Designing a nanobody against arsenate reductase

The target is arsenate reductase from Sphingomonadaceae.

Target sequence: MTKTATMTFNPRCGTARKTKAILEEEGYDVTVIEYLKTPLSRDELKRLYDRAGMSAKDGLRAKEQIAKDMNLADASDDEILDAMVEHPILVNRPLVETEKGVILARPQDEVRKIL

Starting nanobody sequence: EVQLVESGGGLVQPGGSLRLSCAASGFTFSEKIMSWVRQAPGKGLEWIGRIFRSGSARYNPSLKSLVTISRDNSKNTLYLQMNSLRAEDTATYYCARGLITPDSSGGVVRGKGAYWGQGTTVTVSS

The predicted pose of the binder on its target:
């Protein structure tokens, strides 16, 4: 029985690389989603945040210039989700899903909570 | 192919009202954030506002009292209602899809990856 994990992945992100390494050390078969190339759908983002107990705001890269320009700090979660679909750079990473749950692994050791 | 075609421009008297339309094709309109932008003669581009897929809109604060953005997802159409028009509202009005980033003055800094219509001209004059 293979332990499986799916994670949003940006290869230029150190936290994402370190999270992937933790999962591999723990014996997980890791599927990466390069969400900047193949964006997550609105429904999938919503599902992942719901399972993580997170709002879209909790998953927002609020310091991105796009987020500031759109004033997403004052936006509703539905508006933030809409913006994330249009501009995947706004999606904070790595968002990791295992059988046990979903977590935003920042810092990377947070992923151990769902192993 | 993404296409955005504005219409409804023309000559209007000061204090008048006008509704502009933007017909969209080549993409799933109901899932996209849309914007209105204008350019007065001899001026830079000015951001008017954006509308989310839900119909919730955000506006340039200097124009908020003059404009209303709406959408009809069943007709793939974006609207701009303008009221109490002034001579300074004379401009070419564009609808846009994609990354539109207003600067601190309400101008448009960058539209990398954005799609624009050809525009429709509104002239406010007696």
């Amino acid at each position: 029985m293979t332990k499986t994990a799916t994670m949003t992945f940006n290869p230029r992100c150190g936290t994402a690389r370190k999270t992937k390494a933790i999962l591999e050390e723990e014996g997980y078969d890791v599927t990466v989603i390069e969400y900047l190339k193949t964006p997550l759908s609105r429904d999938e983002l919503k599902r992942l945040y719901d399972r993580a107990g997170m709002s879209a705001k909790d998953g927002l890269r609020a310091k991105e210039q796009i987020a500031k320009d759109m004033n997403l700090a004052d936006a509703s979660d539905d508006e933030i989700l809409d913006a994330m679909v249009e501009h995947p750079i706004l999606v904070n990473r790595p968002l990791v899903e295992t059988e046990k749950g979903v977590i935003l692994a920042r810092p990377q050791d947070e992923v151990r909570k769902i192993l | 192919e993404v296409q955005l075609v504005e219409s409804g421009g023309g000559l209007v008297q000061p204090g008048g009202s006008l509704r502009l339309s933007c017909a969209a094709s080549g993409f799933t309109f109901s899932e996209k954030i849309m914007s209105w932008v204008r350019q007065a003669p001899g001026k830079g581009l000015e951001w008017i506002g954006r509308i989310f897929r839900s119909g919730s809109a955000r506006y340039n604060p200097s124009l908020k009292s003059l404009v209303t953005i709406s959408r009809d997802n069943s007709k793939n159409t974006l609207y701009l209602q303008m009221n109490s028009l002034r001579a300074e509202d004379t401009a070419t009005y564009y609808c846009a899809r994609g990354l539109i980033t207003p600067d601190s003055s309400g101008g448009v800094v960058r539209g990398k990856g954005a799609y624009w219509g050809q525009g429709t001209t509104v002239t406010v004059s007696s």

Nothing here is measured: all structures and binding effects are computational predictions.

Does S56D, in the nanobody's CDR2 loop, favour or disfavour binding?

Result: It is predicted to disfavour binding. In the starting parent sequence, S56 hydrogen-bonds to target E79, whereas the variant cannot be placed reliably on the target. A small neutral hydroxyl probably suits this spot better than a carboxylate facing another acid.

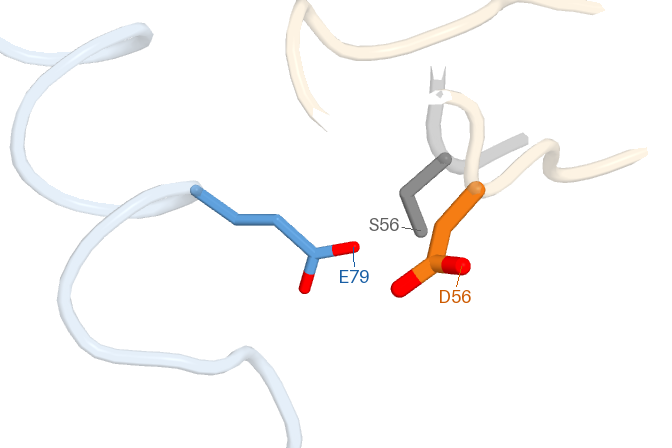
S56D near target E79, with the old side chain gray, the new one orange and target residues blue. Here and below, any dashes link polar atoms that lie close in one sampled model; the text goes by what most predictions agree on, which may be fewer bonds.

Does T101P, in CDR3, leave affinity intact?

Result: No, predicted affinity drops. T101 rests against target D69, and with proline the binding arrangement becomes uncertain. Proline removes a hydroxyl and restricts the backbone, so it may disturb a loop shape that threonine supports.

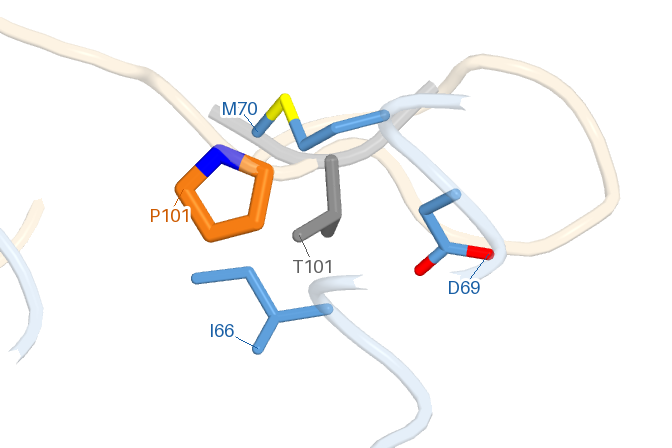
T101P with target I66, D69 and M70.

Is S54N, in CDR2, an upgrade?

Result: No, a predicted downgrade. S54 only grazes target D82, and no dependable complex emerges for the variant. So faint a contact does not explain the loss.

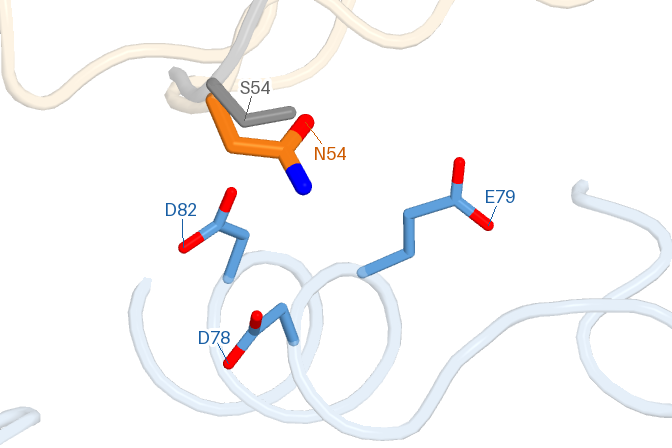
S54N with target D78, E79 and D82.

Does I33V, in CDR1, favour or disfavour binding?

Result: It disfavours modelled binding. I33 lies against target D82, A83 and E86 and makes a backbone hydrogen bond to E86. The variant's placement is uncertain, but valine is one carbon smaller and may fill this space less well.

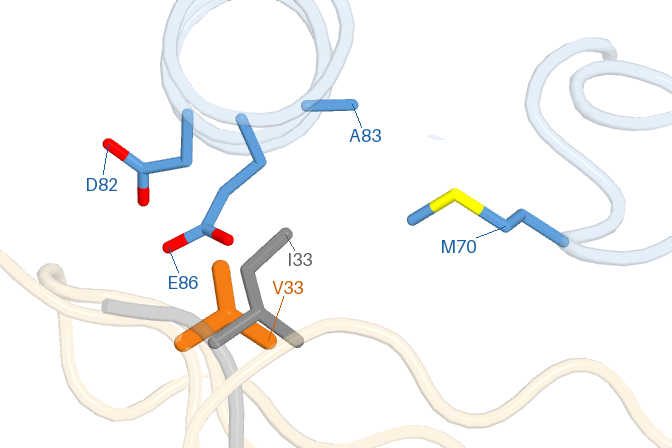
I33V with target M70, D82, A83 and E86.

Does affinity survive the CDR2 substitution R53E?

Result: No, computed affinity falls. Although close to the like-charged target R42, R53 packs against it and holds target D82 through a salt bridge and a backbone hydrogen bond. The variant has no clear binding position, plausibly because glutamate turns attraction to D82 into repulsion.

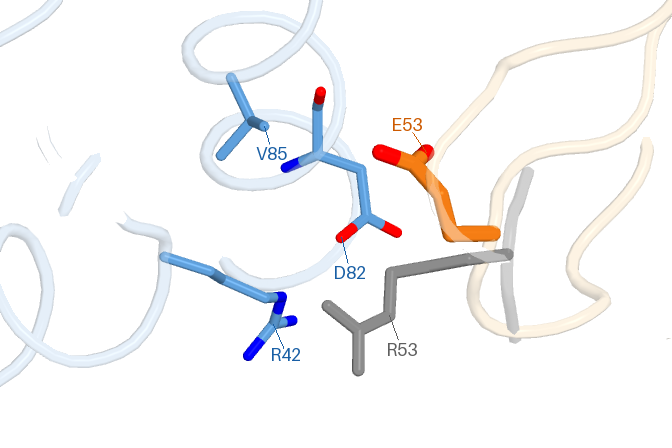
R53E with target R42, D82 and V85.

Is K32Y, in CDR1, an upgrade?

Result: No, it is modelled as a downgrade. K32 leans on target E86, while the tyrosine's contacts cannot be assigned. A flexible, positive side chain may suit this acidic neighbour better than a bulky ring.

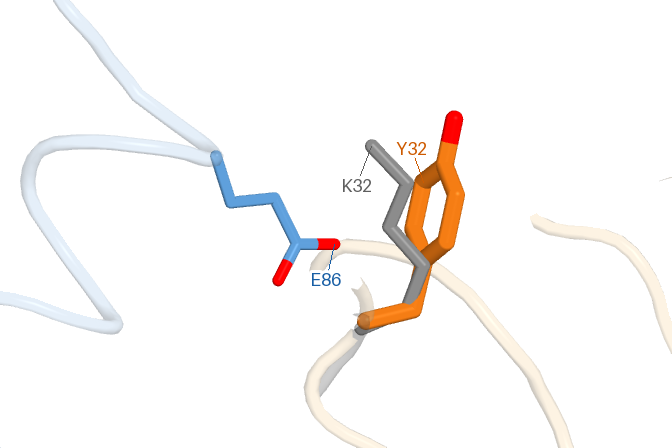
K32Y with target E86.

Does I33R favour or disfavour binding?

Result: It is expected to disfavour binding. Isoleucine's fit against target D82, A83 and E86 gives way to an unreliable model, even though arginine complements the nearby acids in charge. Since valine also loses, this CDR1 position seems to depend on side-chain size and shape.

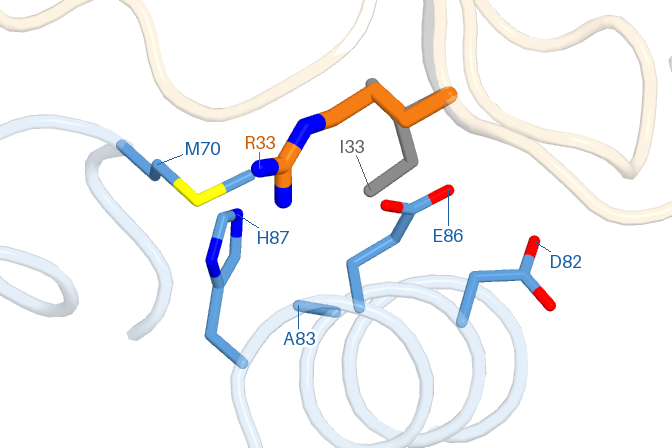
I33R laid onto the parent's pose, with target D82, A83, E86 and H87.

Does R58N, in CDR2, leave affinity intact?

Result: No, predicted affinity drops. R58 forms a salt bridge with target E79, which a short, neutral asparagine cannot reproduce. That loss may be why the variant finds no convincing position.

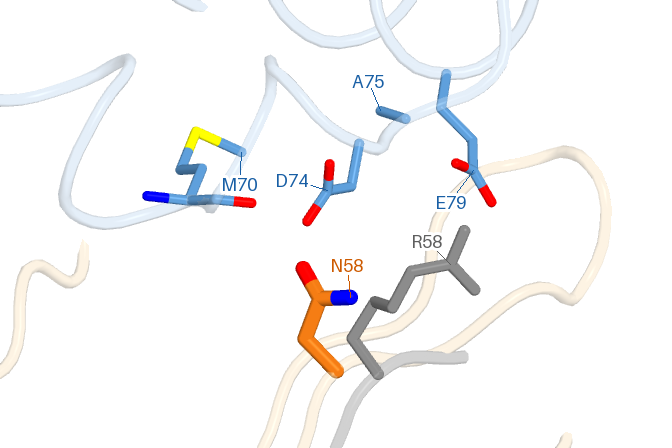
R58N with target M70, D74, A75 and E79.

Is S54R, in CDR2, an upgrade?

Result: Yes, a large predicted upgrade. Where serine merely brushes target D82, arginine forms a salt bridge with target D78. Its reach and positive charge, both lacking in asparagine, probably let it engage another acid on this helix. This variant becomes the parent sequence.

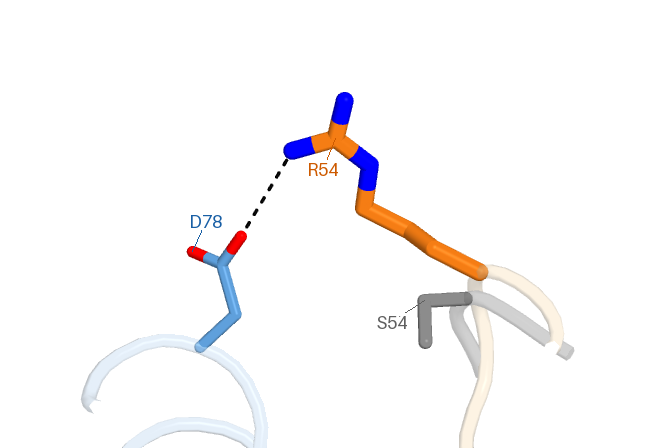
S54R with target D78.

Does R58M, in CDR2, favour or disfavour binding?

Result: It strongly disfavours predicted binding. Methionine cannot keep the salt bridge to target E79, and the complex becomes uncertain. With both a short polar and a long nonpolar replacement losing, the positive charge appears to matter.

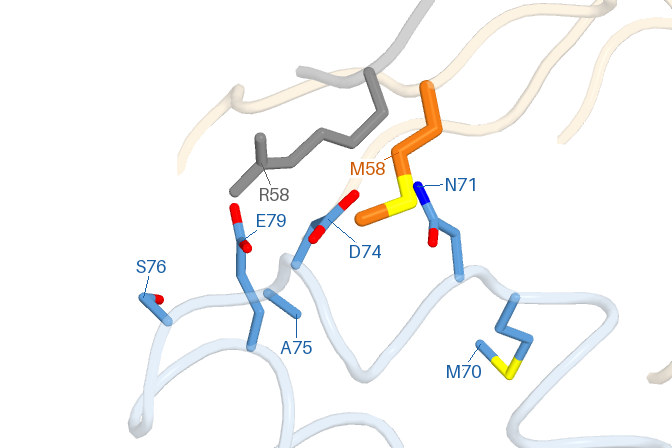
R58M with target M70, A75, S76 and E79.

Does P102S, in CDR3, leave affinity intact?

Result: No, computed affinity actually increases. P102 has only a glancing contact with target D69, and serine makes no lasting contact, but nanobody F52 gains packing against target D82. The benefit may be indirect, with a less rigid loop letting the nanobody settle differently. P102S joins S54R in the parent sequence.

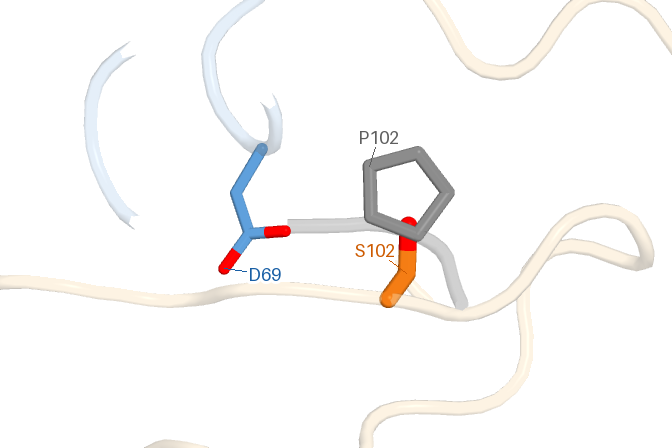
P102S with target D69.

Is K112E, in CDR3, an upgrade?

Result: Yes, a predicted upgrade. Neither residue makes steady contact with the target, yet the loop's contacts shift. Nanobody I100 takes over from L99 against target I66 and H87. Nanobody T101 loses its packing on target D69, while nanobody D103 gains a backbone-to-backbone hydrogen bond with that residue. The charge reversal may favour another loop conformation, though the contacts do not show how. K112E is carried into the parent sequence.

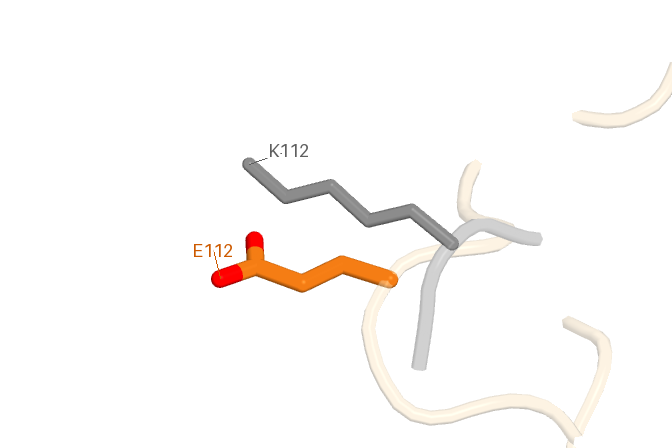
K112E, with no target residue close enough to be drawn.

Does F52K, in CDR2, favour or disfavour binding?

Result: It strongly disfavours modelled binding. F52 sits against target M70, E79 and D82, whereas the variant has no trustworthy placement. The ring probably provides a broad surface for methionine and the carbon portions of the acids, which lysine's charge cannot replace.

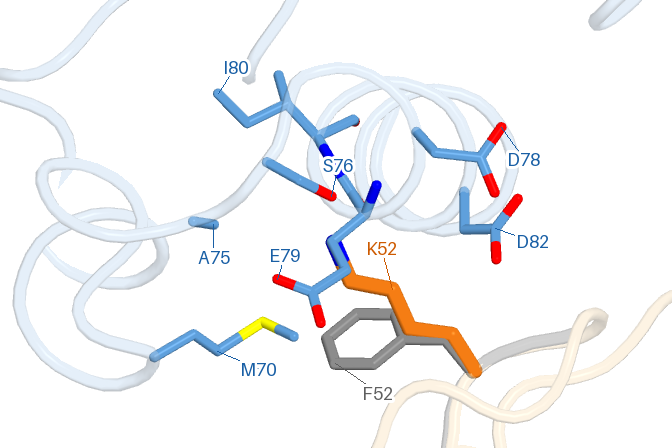
F52K laid onto the parent's pose, with target M70, D78, E79 and D82.

Does D103Y, in CDR3, leave affinity intact?

Result: Yes, predicted affinity is about the same. Packing moves from target M70 to target N71, while the backbone hydrogen bond with target D69 persists. That bond uses no side-chain atoms, which may explain the tolerance. The parent sequence keeps D103.

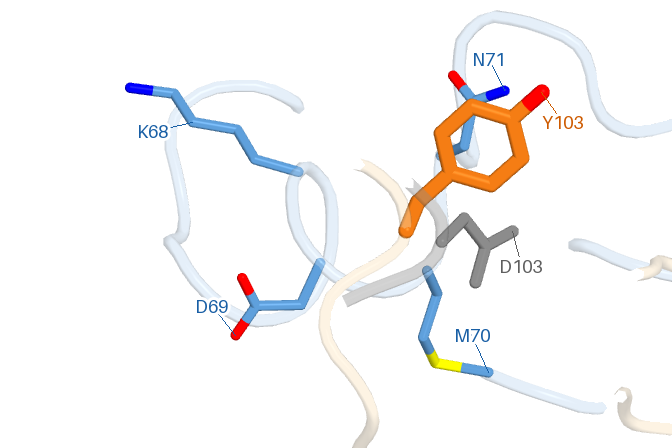
D103Y with target K68, D69, M70 and N71.

Is S56R, in CDR2, an upgrade?

Result: No, a large predicted downgrade. The serine that hydrogen-bonds to target E79 is gone, and the variant cannot be positioned with confidence. Both negative and positive replacements lose here, suggesting that a small hydroxyl fits better than either charge.

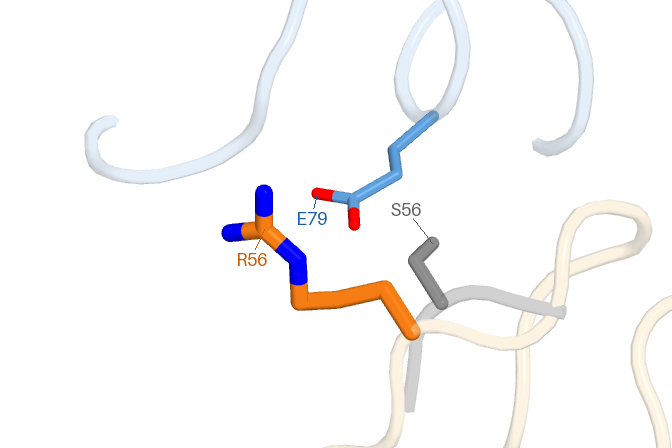
S56R with target E79.

Does V109T, in CDR3, favour or disfavour binding?

Result: It is computed to disfavour binding. Valine only skims target D69, and threonine has no persistent target contact. These contacts explain little, although exchanging a methyl for a hydroxyl might unsettle the loop's own packing.

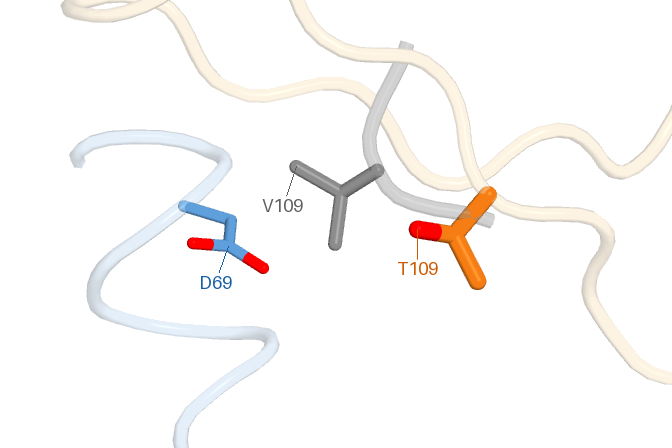
V109T with target D69.

Does T101Q, in CDR3, leave affinity intact?

Result: No, predicted affinity drops sharply. In this parent sequence T101 lightly touches target D69 and M70. Glutamine retains only the touch on D69, and nanobody D103 loses its backbone hydrogen bond to that residue. Together with T101P, this suggests that threonine helps hold the loop in shape.

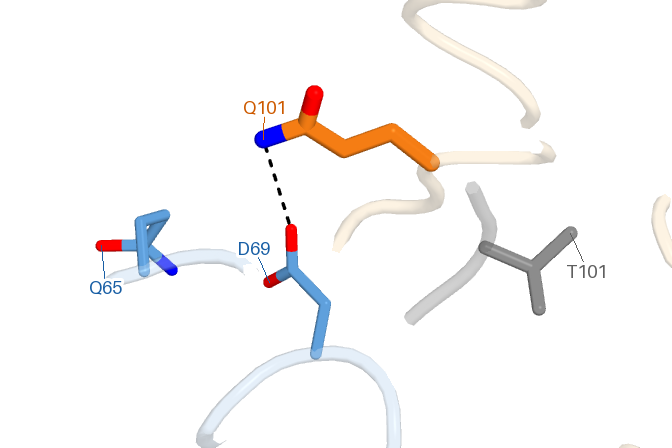
T101Q with target Q65 and D69.

The best design in the series combines S54R, P102S and K112E. It has a confidently modelled interface and is predicted to bind far better than the starting nanobody.

Final nanobody sequence: EVQLVESGGGLVQPGGSLRLSCAASGFTFSEKIMSWVRQAPGKGLEWIGRIFRRGSARYNPSLKSLVTISRDNSKNTLYLQMNSLRAEDTATYYCARGLITSDSSGGVVRGEGAYWGQGTTVTVSS

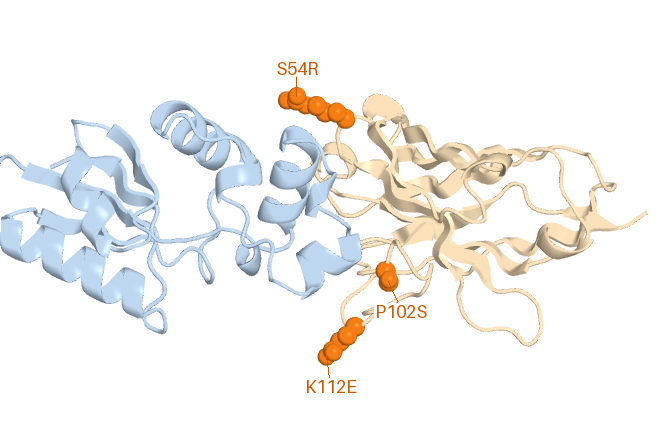
The whole final complex, with the target pale blue, the nanobody pale orange and the side chains that differ from the start as orange spheres.

The predictions favour a binder whose CDR2 meets the target's acidic helix with well-placed arginines: R54 at target D78, R58 at target E79 and R53 against target D82. Alongside these, they favour a small hydroxyl at nanobody position 56 for target E79, an aromatic ring at 52 against target M70, E79 and D82, and isoleucine at 33 against target D82 and E86. Nanobody R50 also lies against target M70, though no variant tests it.

In CDR3, the predictions favour a loop that presents hydrophobic I100 to target I66 and H87, and the backbone of residue 103, whether aspartate or tyrosine, to target D69. Nanobody T101, S102, V109 and E112 are preferred over the alternatives tried despite little or no direct contact. The substitutions to avoid are those that remove the charge at 53 or 58, shrink I33, or put proline or glutamine at 101. Positive charge needs careful placement even on this acidic surface: it improves predicted binding at 54, but weakens it at 33, 52 and 56, where it replaces a residue that already packs or hydrogen-bonds.